The site on this hemerythrin-like domain-containing protein is a helical surface crowded with carboxylates, with a few basic and hydrophobic side chains among them. A binder, here a nanobody, has to repay the cost of stripping water from charged groups while finding enough nonpolar surface to rest on. Every structure and binding outcome below is computed, and none is measured.

Target sequence: MTMTESMTQASNEELIEHILTRYHDTHREQLPELIQLSERVERVHGGHTDCPAGLSAHLTQMADELENHMAKEEKILFPMITRGMIAMAGGPVSVMRHEHDDHGAALEELERLTNGLTLPEGACGSWQRLYQGLSAFRDDLKAHIQTENELLFSRIDGRC

Starting nanobody: QVQLVESGGGLVQAGGSLRLSCAVSGRTSDIRAMGWFRQAPGKEREFVAGIGVYTGITYVADSAKGRFTISRDNAKNSVYLQMDSLKPEDTALYYCAASRKYRWYKPGSEKDVDYWGQGTQVTVSS

In silico complex, binder last:
Amino acid sequence: MTMTESMTQASNEELIEHILTRYHDTHREQLPELIQLSERVERVHGGHTDCPAGLSAHLTQMADELENHMAKEEKILFPMITRGMIAMAGGPVSVMRHEHDDHGAALEELERLTNGLTLPEGACGSWQRLYQGLSAFRDDLKAHIQTENELLFSRIDGRC
Amino acid sequence: QVQLVESGGGLVQAGGSLRLSCAVSGRTSDIRAMGWFRQAPGKEREFVAGIGVYTGITYVADSAKGRFTISRDNAKNSVYLQMDSLKPEDTALYYCAASRKYRWYKPGSEKDVDYWGQGTQVTVSS
């Protein structure tokens, strides 16, 4: 049984705990290092044709938007759910689902800037570490969105 | 900076109760979890109980489950540990702790703690 299959049967509190510890904490750890690595790669390799120009600015915007998004969930939506205020949660859930679409679009832009996270020939260790970390972040954010949309939010608004 | 100040420790007979308080001040906007650790003489510091600042979800270590209750008062910006049915084994220096991470309020690791109080002594006599 996978972790996602186990979470299908979890209580709302257990699922929220999982989201907070597995995804919200993790993204806050991932993004500062990725921004620093992207700044270094752009600075050192700015003359390279495959340089992911604009990546650090994009990651900075993603981090800011993701932080605002997570804060709304943590301070407003999740407390509503743990207090049993499910009937009032539909509007906030609708907003969070919309922001998830924006995060998906931001991940598409991240892949465009990095040519699908494809390392150029002779990429240095920092460049390799950056793209490995971006791949992990992308996969984590996709799983984060899926967990919220399909497991938590579906319990609130009835959407499949 | 965040400052944590504990109070409520003292000497109590086995079977008695104490309530520890932790006053929280400073820039608290990034604090996501709070709780209590303890350190008995000659032992490593161990997690006792934790609470999520916004959701109010709590976790209590197995050694204290059923006897200790963690709670938070948002209005007073304080965290409490109600300790009932105290045993001599509960004798320790009790530390208030705060973290910018959620994960430690499960059986928490002190490596995830960002701020520590000075500690308050609890002594349980037989």
């Amino acid at each position: 049984m996978t972790m996602t299959e186990s979470m299908t049967q979890a209580s709302n509190e257990e699922l929220i705990e999982h989201i907070l510890t597995r995804y919200h904490d993790t993204h806050r750890e991932q993004l500062p290092e990725l921004i620093q690595l992207s700044e270094r790669v752009e600075r050192v390799h700015g003359g390279h044709t495959d340089c992911p120009a604009g990546l650090s600015a994009h990651l900075t915007q993603m981090a800011d938007e993701l932080e605002n998004h997570m804060a709304k969930e943590e301070k407003i939506l999740f407390p509503m759910i743990t207090r049993g205020m499910i009937a009032m949660a539909g509007g906030p859930v609708s907003v969070m689902r919309h922001e998830h679409d924006d995060h998906g679009a931001a991940l598409e832009e991240l892949e465009r800037l990095t040519n699908g996270l494809t390392l150029p020939e002779g990429a240095c260790g920092s460049w390799q570490r950056l793209y490995q970390g971006l791949s992990a972040f992308r996969d984590d954010l996709k799983a984060h969105i899926q967990t919220e949309n399909e497991l938590l939010f579906s319990r609130i608004d009835g959407r499949c | 900076q965040v400052q944590l100040v504990e109070s409520g420790g003292g000497l109590v007979q086995a079977g008695g109760s104490l309530r520890l308080s932790c006053a929280v001040s400073g820039r608290t906007s990034d604090i996501r979890a709070m709780g209590w650790f303890r350190q008995a003489p000659g032992k490593e510091r161990e997690f006792v109980a934790g609470i999520g600042v916004y959701t109010g979800i709590t976790y209590v270590a197995d050694s204290a489950k059923g006897r200790f209750t963690i709670s938070r008062d948002n209005a007073k910006n304080s965290v409490y540990l109600q300790m009932d049915s105290l045993k001599p084994e509960d004798t320790a220096l009790y530390y208030c702790a705060a973290s910018r991470k959620y994960r430690w309020y499960k059986p928490g690791s002190e490596k995830d703690v960002d701020y520590w109080g000075q500690g308050t002594q609890v002594t349980v006599s037989s």

Numbering runs sequentially along each chain, not by an antibody scheme. Swaps are always in the binder, and each mutant is built on and compared with the reference, the best design so far.

## Mutant 1: positions 55 and 103

The swaps are T to M at position 55 in CDR2 and R to K at position 103 in CDR3. T55 makes a backbone hydrogen bond with target T82, while R103 hydrogen-bonds and packs with target T21 and D25 and forms a salt bridge with E29. Following these swaps, predicted binding is reduced.

M55 lies against target I16, F78 and P79 but lacks the T82 bond. K103 keeps its T21 packing and backbone bond to D25, losing the rest. Lysine may be a poor substitute for arginine's multipoint bonding, though either swap could be responsible.

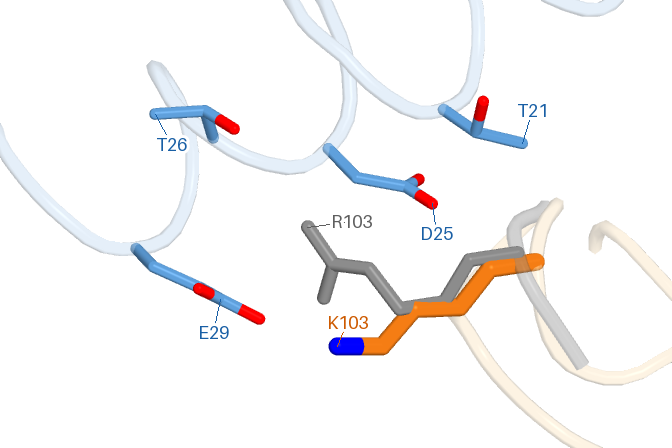
R to K at position 103 near target T21, D25, T26 and E29, with the old side chain gray, the new one orange and target residues blue. Throughout, dashed lines are the polar contacts of just the one model drawn; a bond that most other predictions lack is treated as absent in the text.

## Mutant 2: positions 54 and 102

This mutant has Y to D at position 54 and Y to W at position 102. Y54 rests on target E74 and K75; Y102, in CDR3, rests on target L20, D25 and E74, bonding to D25 through the backbone and also to E74. The predicted verdict is a greatly impaired binder.

No reliable complex emerges. Aspartate would bring negative charge near E74, and tryptophan may be too bulky.

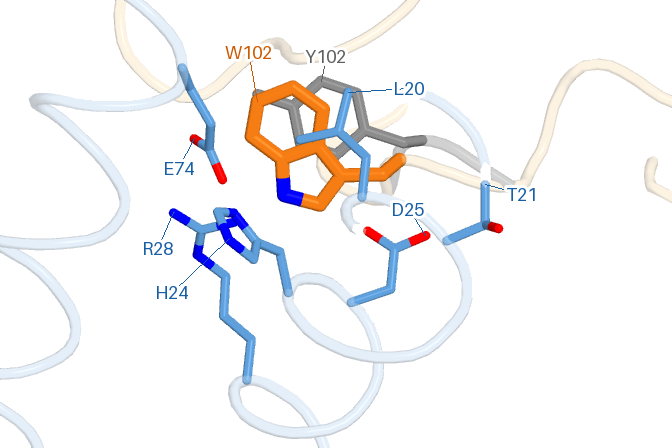
Y to W at position 102, overlaid on the reference pose, with target L20, D25 and E74.

## Mutant 3: positions 57 and 102

Here I to T at position 57 accompanies Y to F at position 102. I57 covers target E13, I16, E17 and T82, and Y102 hydrogen-bonds to E74. Predicted affinity declines steeply from the reference.

The binder's placement becomes uncertain. Threonine offers less nonpolar surface and phenylalanine has no hydroxyl, and either loss could matter.

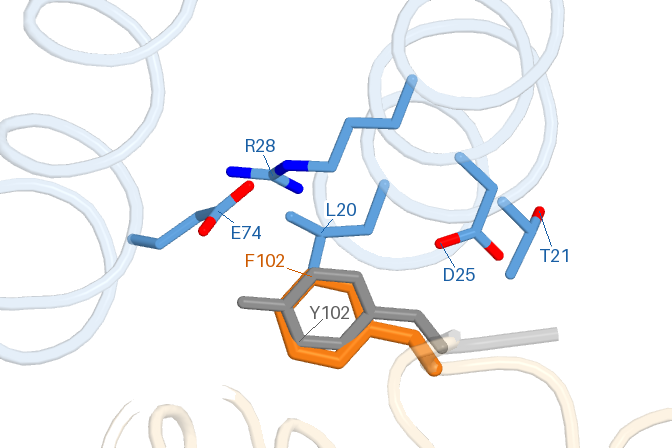
Y to F at position 102, overlaid on the reference pose, with target L20, D25 and E74.

## Mutant 4: positions 32 and 102

The swaps are R to A at position 32 in CDR1 and Y to D at position 102. R32 forms salt bridges with target E67 and E74 while lying against the like-charged R28; Y102 spans L20, D25 and E74. For predicted binding, the pair is very harmful.

No dependable pose is found. Removing a cation and adding an anion beside target carboxylates is a plausible cause.

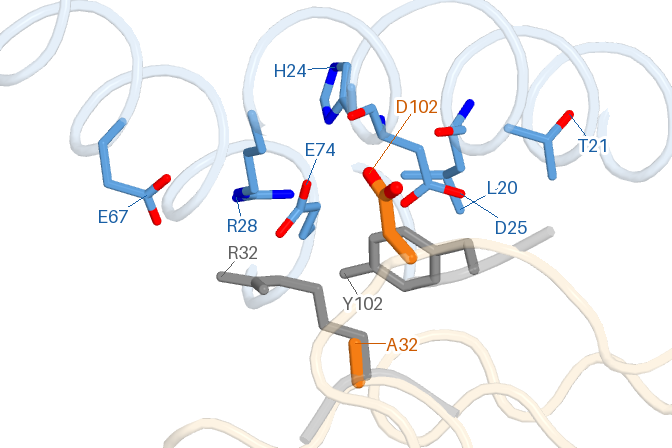
Y to D at position 102 and R to A at position 32, overlaid on the reference pose, with target D25, R28, E67 and E74.

## Mutant 5: positions 52 and 105

Next come G to A at position 52 and Y to F at position 105. G52 has no lasting target contact, while Y105 lies against target E17 and hydrogen-bonds to it. The result is a tighter predicted binder, and it becomes the reference.

Neither new residue touches the target consistently, but binder T55 gains packing on target F78 and P79. Alanine may steady CDR2, although the swaps are not separated. The Y105 hydroxyl appears dispensable.

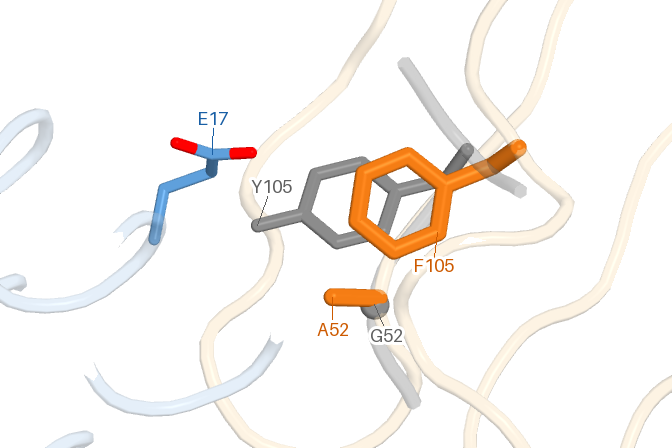
Y to F at position 105 and G to A at position 52, with target E17.

## Mutant 6: positions 58, 100 and 109

This mutant combines T to S at position 58, R to V at position 100 and S to N at position 109. R100 grazes target D25, and the others make no persistent contact. Following these swaps, predicted binding is sharply reduced.

The complex cannot be placed reliably, and such sparse contacts do not explain why.

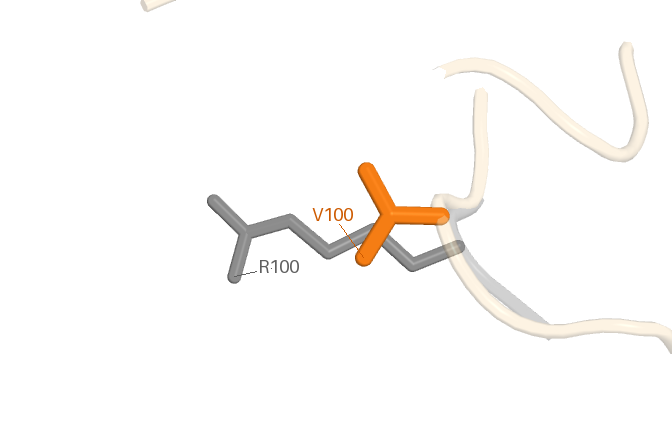
R to V at position 100, overlaid on the reference pose, with no target residue close enough to draw.

## Mutant 7: positions 55, 100 and 103

The swaps are T to F at position 55, R to Y at position 100 and R to I at position 103. T55 meets target F78, P79 and T82, R100 brushes D25, and R103 bonds to T21, D25, T26 and E29. The computed verdict is a severely impaired binder.

No trustworthy pose results. Losing both arginines probably weakens attraction to the acidic surface, and F55 may crowd its neighbors.

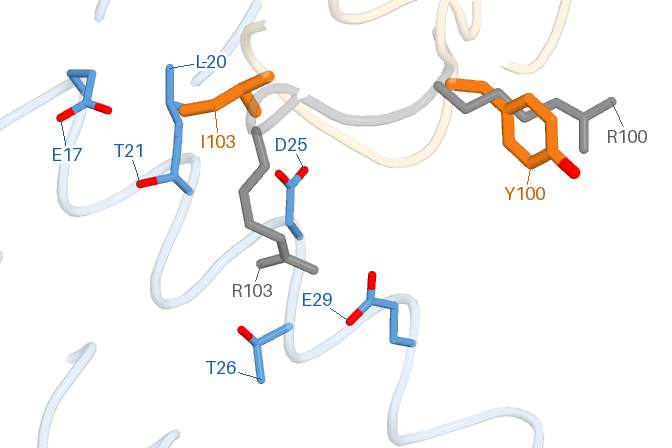
R to I at position 103 and R to Y at position 100, overlaid on the reference pose, with target T21, D25, T26 and E29.

## Mutant 8: positions 30 and 111

Here the swaps are D to S at position 30 and K to A at position 111, neither of which regularly touches the target. Predicted affinity shows no real departure from the reference, which stays.

The new residues also remain out of contact, and the opposite charges removed leave net charge unchanged.

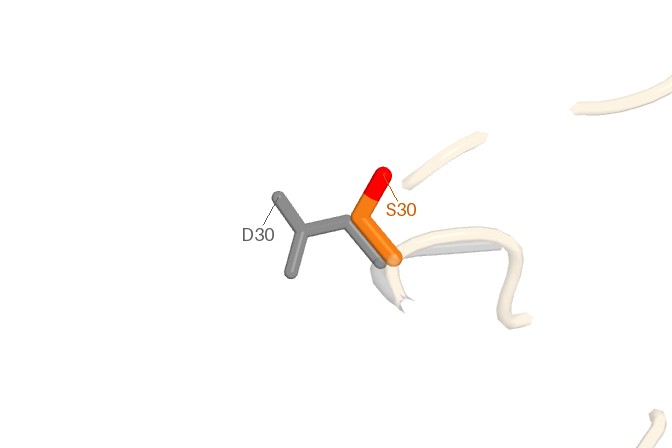
D to S at position 30, with no target residue close enough to draw.

## Mutant 9: positions 59, 102 and 103

This mutant has Y to H at position 59, Y to A at position 102 and R to S at position 103. Y59 skims target E17, while Y102 and R103 flank D25 and bond to E74 and E29, respectively. For modelled binding, the set is very damaging.

H59 hydrogen-bonds to E17, S103 gains a hydrogen bond to D25, and the backbone bonds to D25 survive. However, A102 no longer reaches E74, S103 loses T26 and E29, and binder Y54 leaves E74. Backbone bonding seems insufficient without the larger side chains.

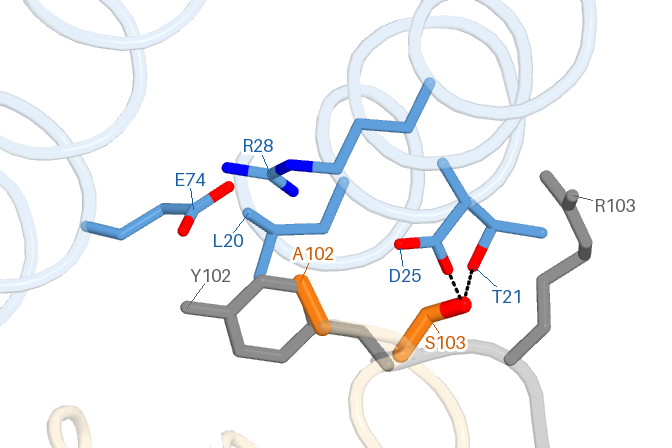
R to S at position 103 and Y to A at position 102, with the old binder overlaid on the new pose beside target L20, T21, D25 and E74.

## Mutant 10: positions 100 and 106

Under evaluation are R to V at position 100, which only brushes target D25, and K to R at position 106, which has no stable contact. The mutant is predicted to bind about as tightly as the reference and is not kept.

V100 still grazes D25. R106 gains a salt bridge with target E17 while binder K101 loses its bridge to E29, perhaps an even trade. Valine is tolerated here, so it seems unlikely to explain mutant 6 alone.

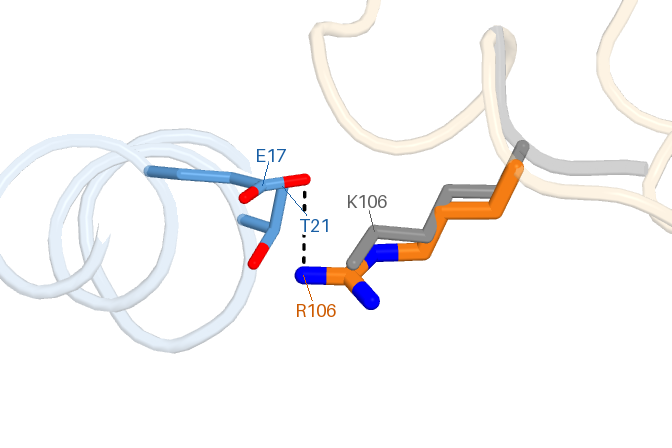
K to R at position 106, with target E17 and T21.

## Mutant 11: positions 54 and 102

The swaps are Y to F at position 54 and Y to I at position 102. Y54 lies on target E74 and K75 with a backbone bond to R83, and Y102 sits against L20, D25 and E74. Following these swaps, expected binding is greatly reduced.

No convincing pose is found. Both hydroxyls are gone, which may leave E74 covered without a polar partner.

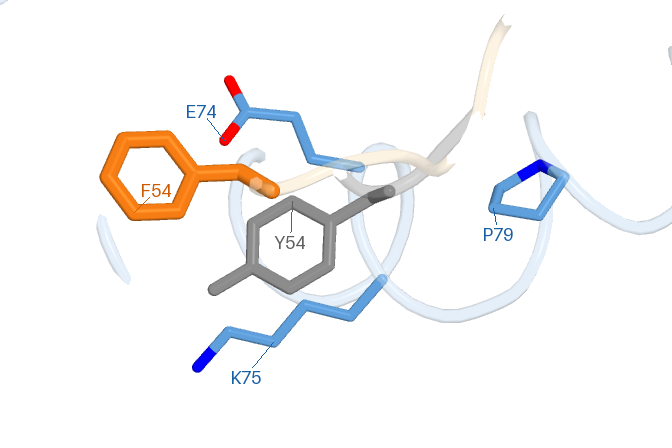
Y to F at position 54, with target E74, K75 and P79.

## Mutant 12: positions 59, 102 and 103

This mutant carries Y to H at position 59, Y to T at position 102 and R to L at position 103. Y59 lightly touches target E17, and Y102 and R103 bond to D25 and its surroundings. The predicted verdict is a heavily impaired binder.

Its position on the target is unresolved. Threonine is probably too short to reach E74, and leucine cannot pair with E29.

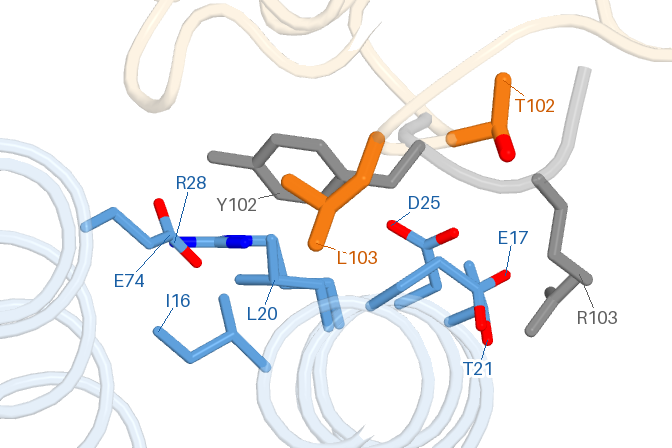
R to L at position 103 and Y to T at position 102, overlaid on the reference pose, with target L20, T21, D25 and E74.

## Mutant 13: positions 104, 107 and 111

The swaps, all in CDR3, are W to L at position 104, P to Y at position 107 and K to A at position 111. None of the old residues holds a target contact. Predicted affinity improves on the reference, and this mutant replaces it.

Only Y107 reaches the target, grazing T21. Elsewhere, binder Y59 gains a hydrogen bond to target E17 and K106 settles against E17, while K101 leaves D25. A subtly reshaped loop may be the reason. The swap at 111 was part of the neutral mutant 8, which points tentatively to the other two.

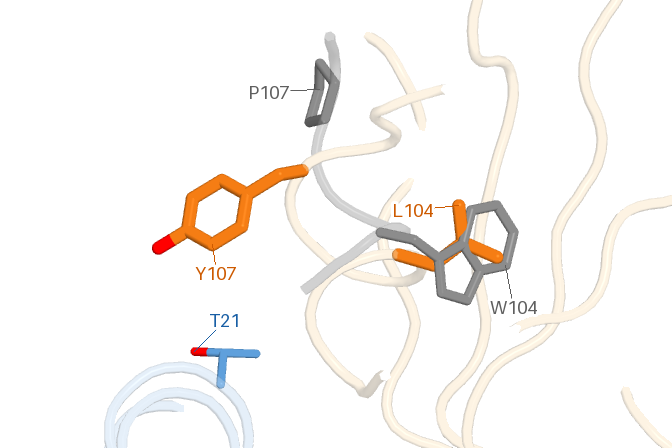
P to Y at position 107 and W to L at position 104, with the old binder overlaid on the new pose beside target T21.

## Mutant 14: positions 32, 102 and 107

Here R to Y at position 32 joins Y to F at position 102 and Y to F at position 107. R32 now touches target R28 and pairs with E67, Y102 bonds to D25 and E74, and Y107 skims T21. For predicted binding, the combination is strongly harmful.

The pose shifts. Y32 rests on target K75 with no salt bridge, F102 keeps its packing but loses the E74 bond, and F107 leaves the target. Binder Y54, T55 and Y59 also lose contacts, suggesting that the missing polar links helped hold the orientation.

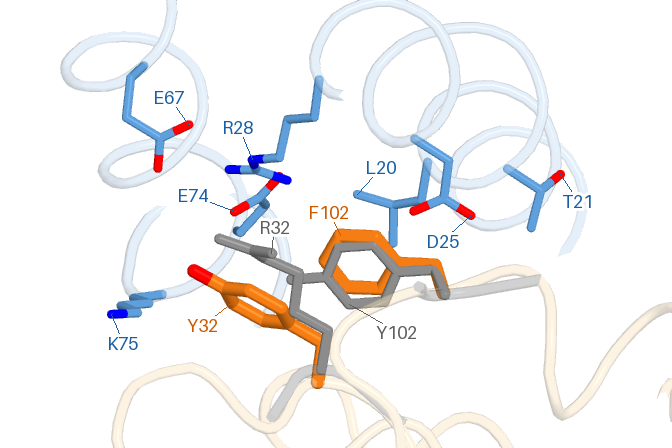
Y to F at position 102 and R to Y at position 32, with target D25, R28, E67, E74 and K75.

## Mutant 15: positions 59 and 102

Under evaluation are Y to V at position 59 and Y to H at position 102. Y59 packs and hydrogen-bonds with target E17, and Y102 with D25 and E74, also touching L20. The mutant is predicted to bind about as tightly as the reference, which is retained.

V59 only brushes E17, and binder Y54, T55 and K106 each lose an interaction. H102 preserves the ring packing and backbone bond, trading the E74 hydrogen bond for one with D25. A ring that can bond to either carboxylate may be enough.

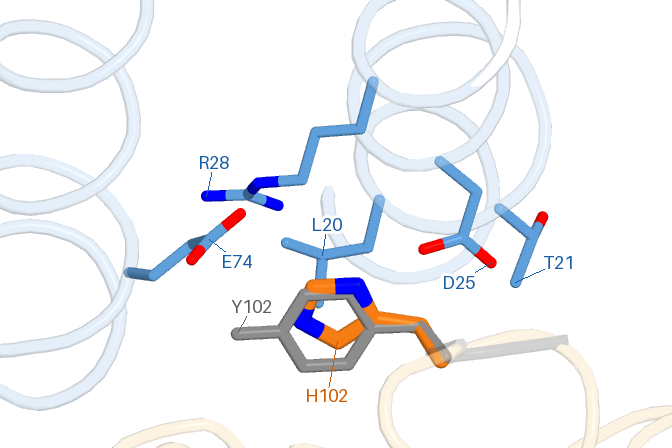
Y to H at position 102, with target L20, D25 and E74.

## Mutant 16: positions 32 and 105

The swaps are R to E at position 32 and F to Q at position 105. R32 lies beside target R28 and pairs with E67, and F105 now rests on E17. Following these swaps, computed binding is drastically reduced.

No reliable arrangement is found. Glutamate might suit R28, but repulsion from E67 and E74 probably outweighs that; losing the ring at 105 may contribute.

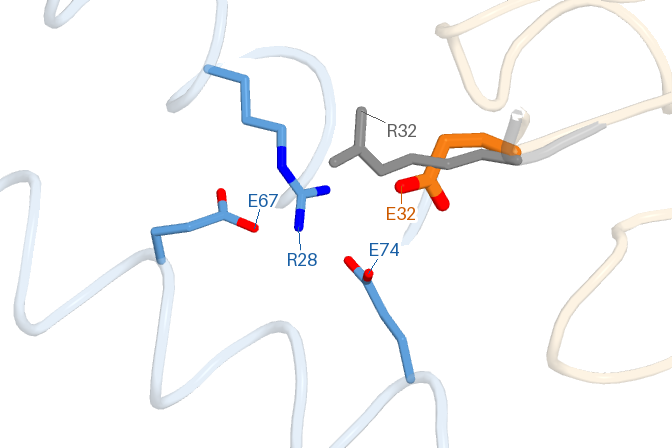
R to E at position 32, overlaid on the reference pose, with target R28, E67 and E74.

## Mutant 17: positions 32, 54 and 103

This mutant has R to H at position 32, Y to V at position 54 and R to Y at position 103. The arginines form salt bridges with target E67 and E29, respectively, and Y54 covers E74 and K75. The modelled verdict is a greatly impaired binder.

The complex is poorly defined, plausibly because mostly uncharged replacements cannot sustain those bridges and valine covers less surface.

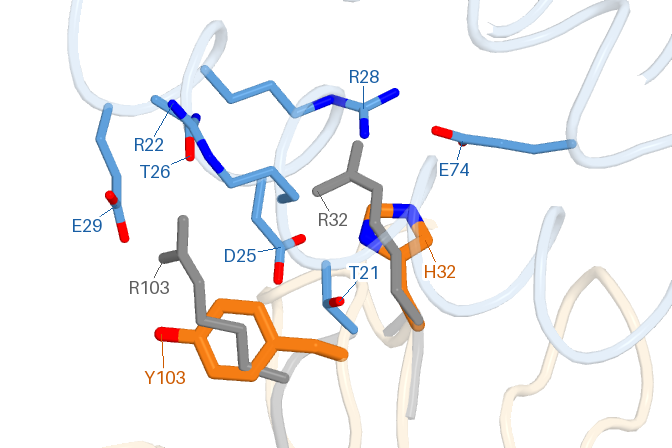
R to Y at position 103 and R to H at position 32, overlaid on the reference pose, with target D25, R28, E29 and E74.

## What the target wants

The best design is mutant 13, carrying A52, L104, F105, Y107 and A111. It has a confidently modelled interface and is predicted to bind far better than the start.

Final sequence: QVQLVESGGGLVQAGGSLRLSCAVSGRTSDIRAMGWFRQAPGKEREFVAGIAVYTGITYVADSAKGRFTISRDNAKNSVYLQMDSLKPEDTALYYCAASRKYRLFKYGSEADVDYWGQGTQVTVSS

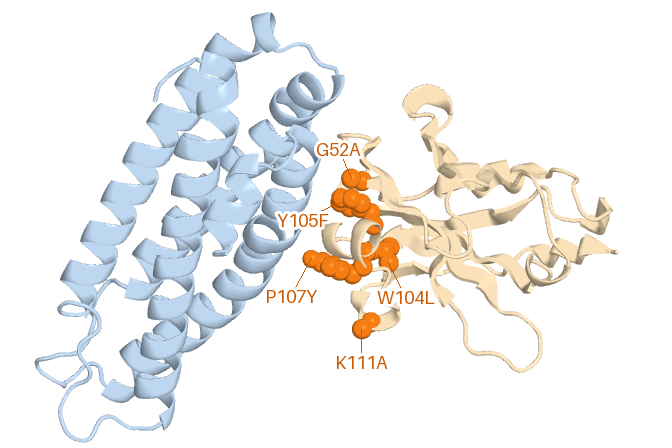
The final complex, with the target pale blue, the binder pale orange and side chains that differ from the start as orange spheres.

The predictions favor a polar ring at binder position 102, tyrosine or histidine, set against target L20, D25 and E74. They favor arginine at 32 for target E67 and at 103 for T21, D25, T26 and E29, supported by binder K101 near E29 and K106 near E17. In CDR2, the favored model puts Y54 on target E74 and K75, the compact T55 on F78, P79 and T82, and the nonpolar I57 on E13, I16 and T82. The contact between binder Y59 and target E17 seems more negotiable.

The predictions disfavor adding acids near the target's carboxylates, replacing R32 or R103, and putting small, purely hydrophobic or oversized side chains at 102. Every mutant combines swaps, so these single-position preferences remain inferences. Both predicted gains keep the central contacts and alter residues at the margins, making the surrounding loop positions the most promising place to explore.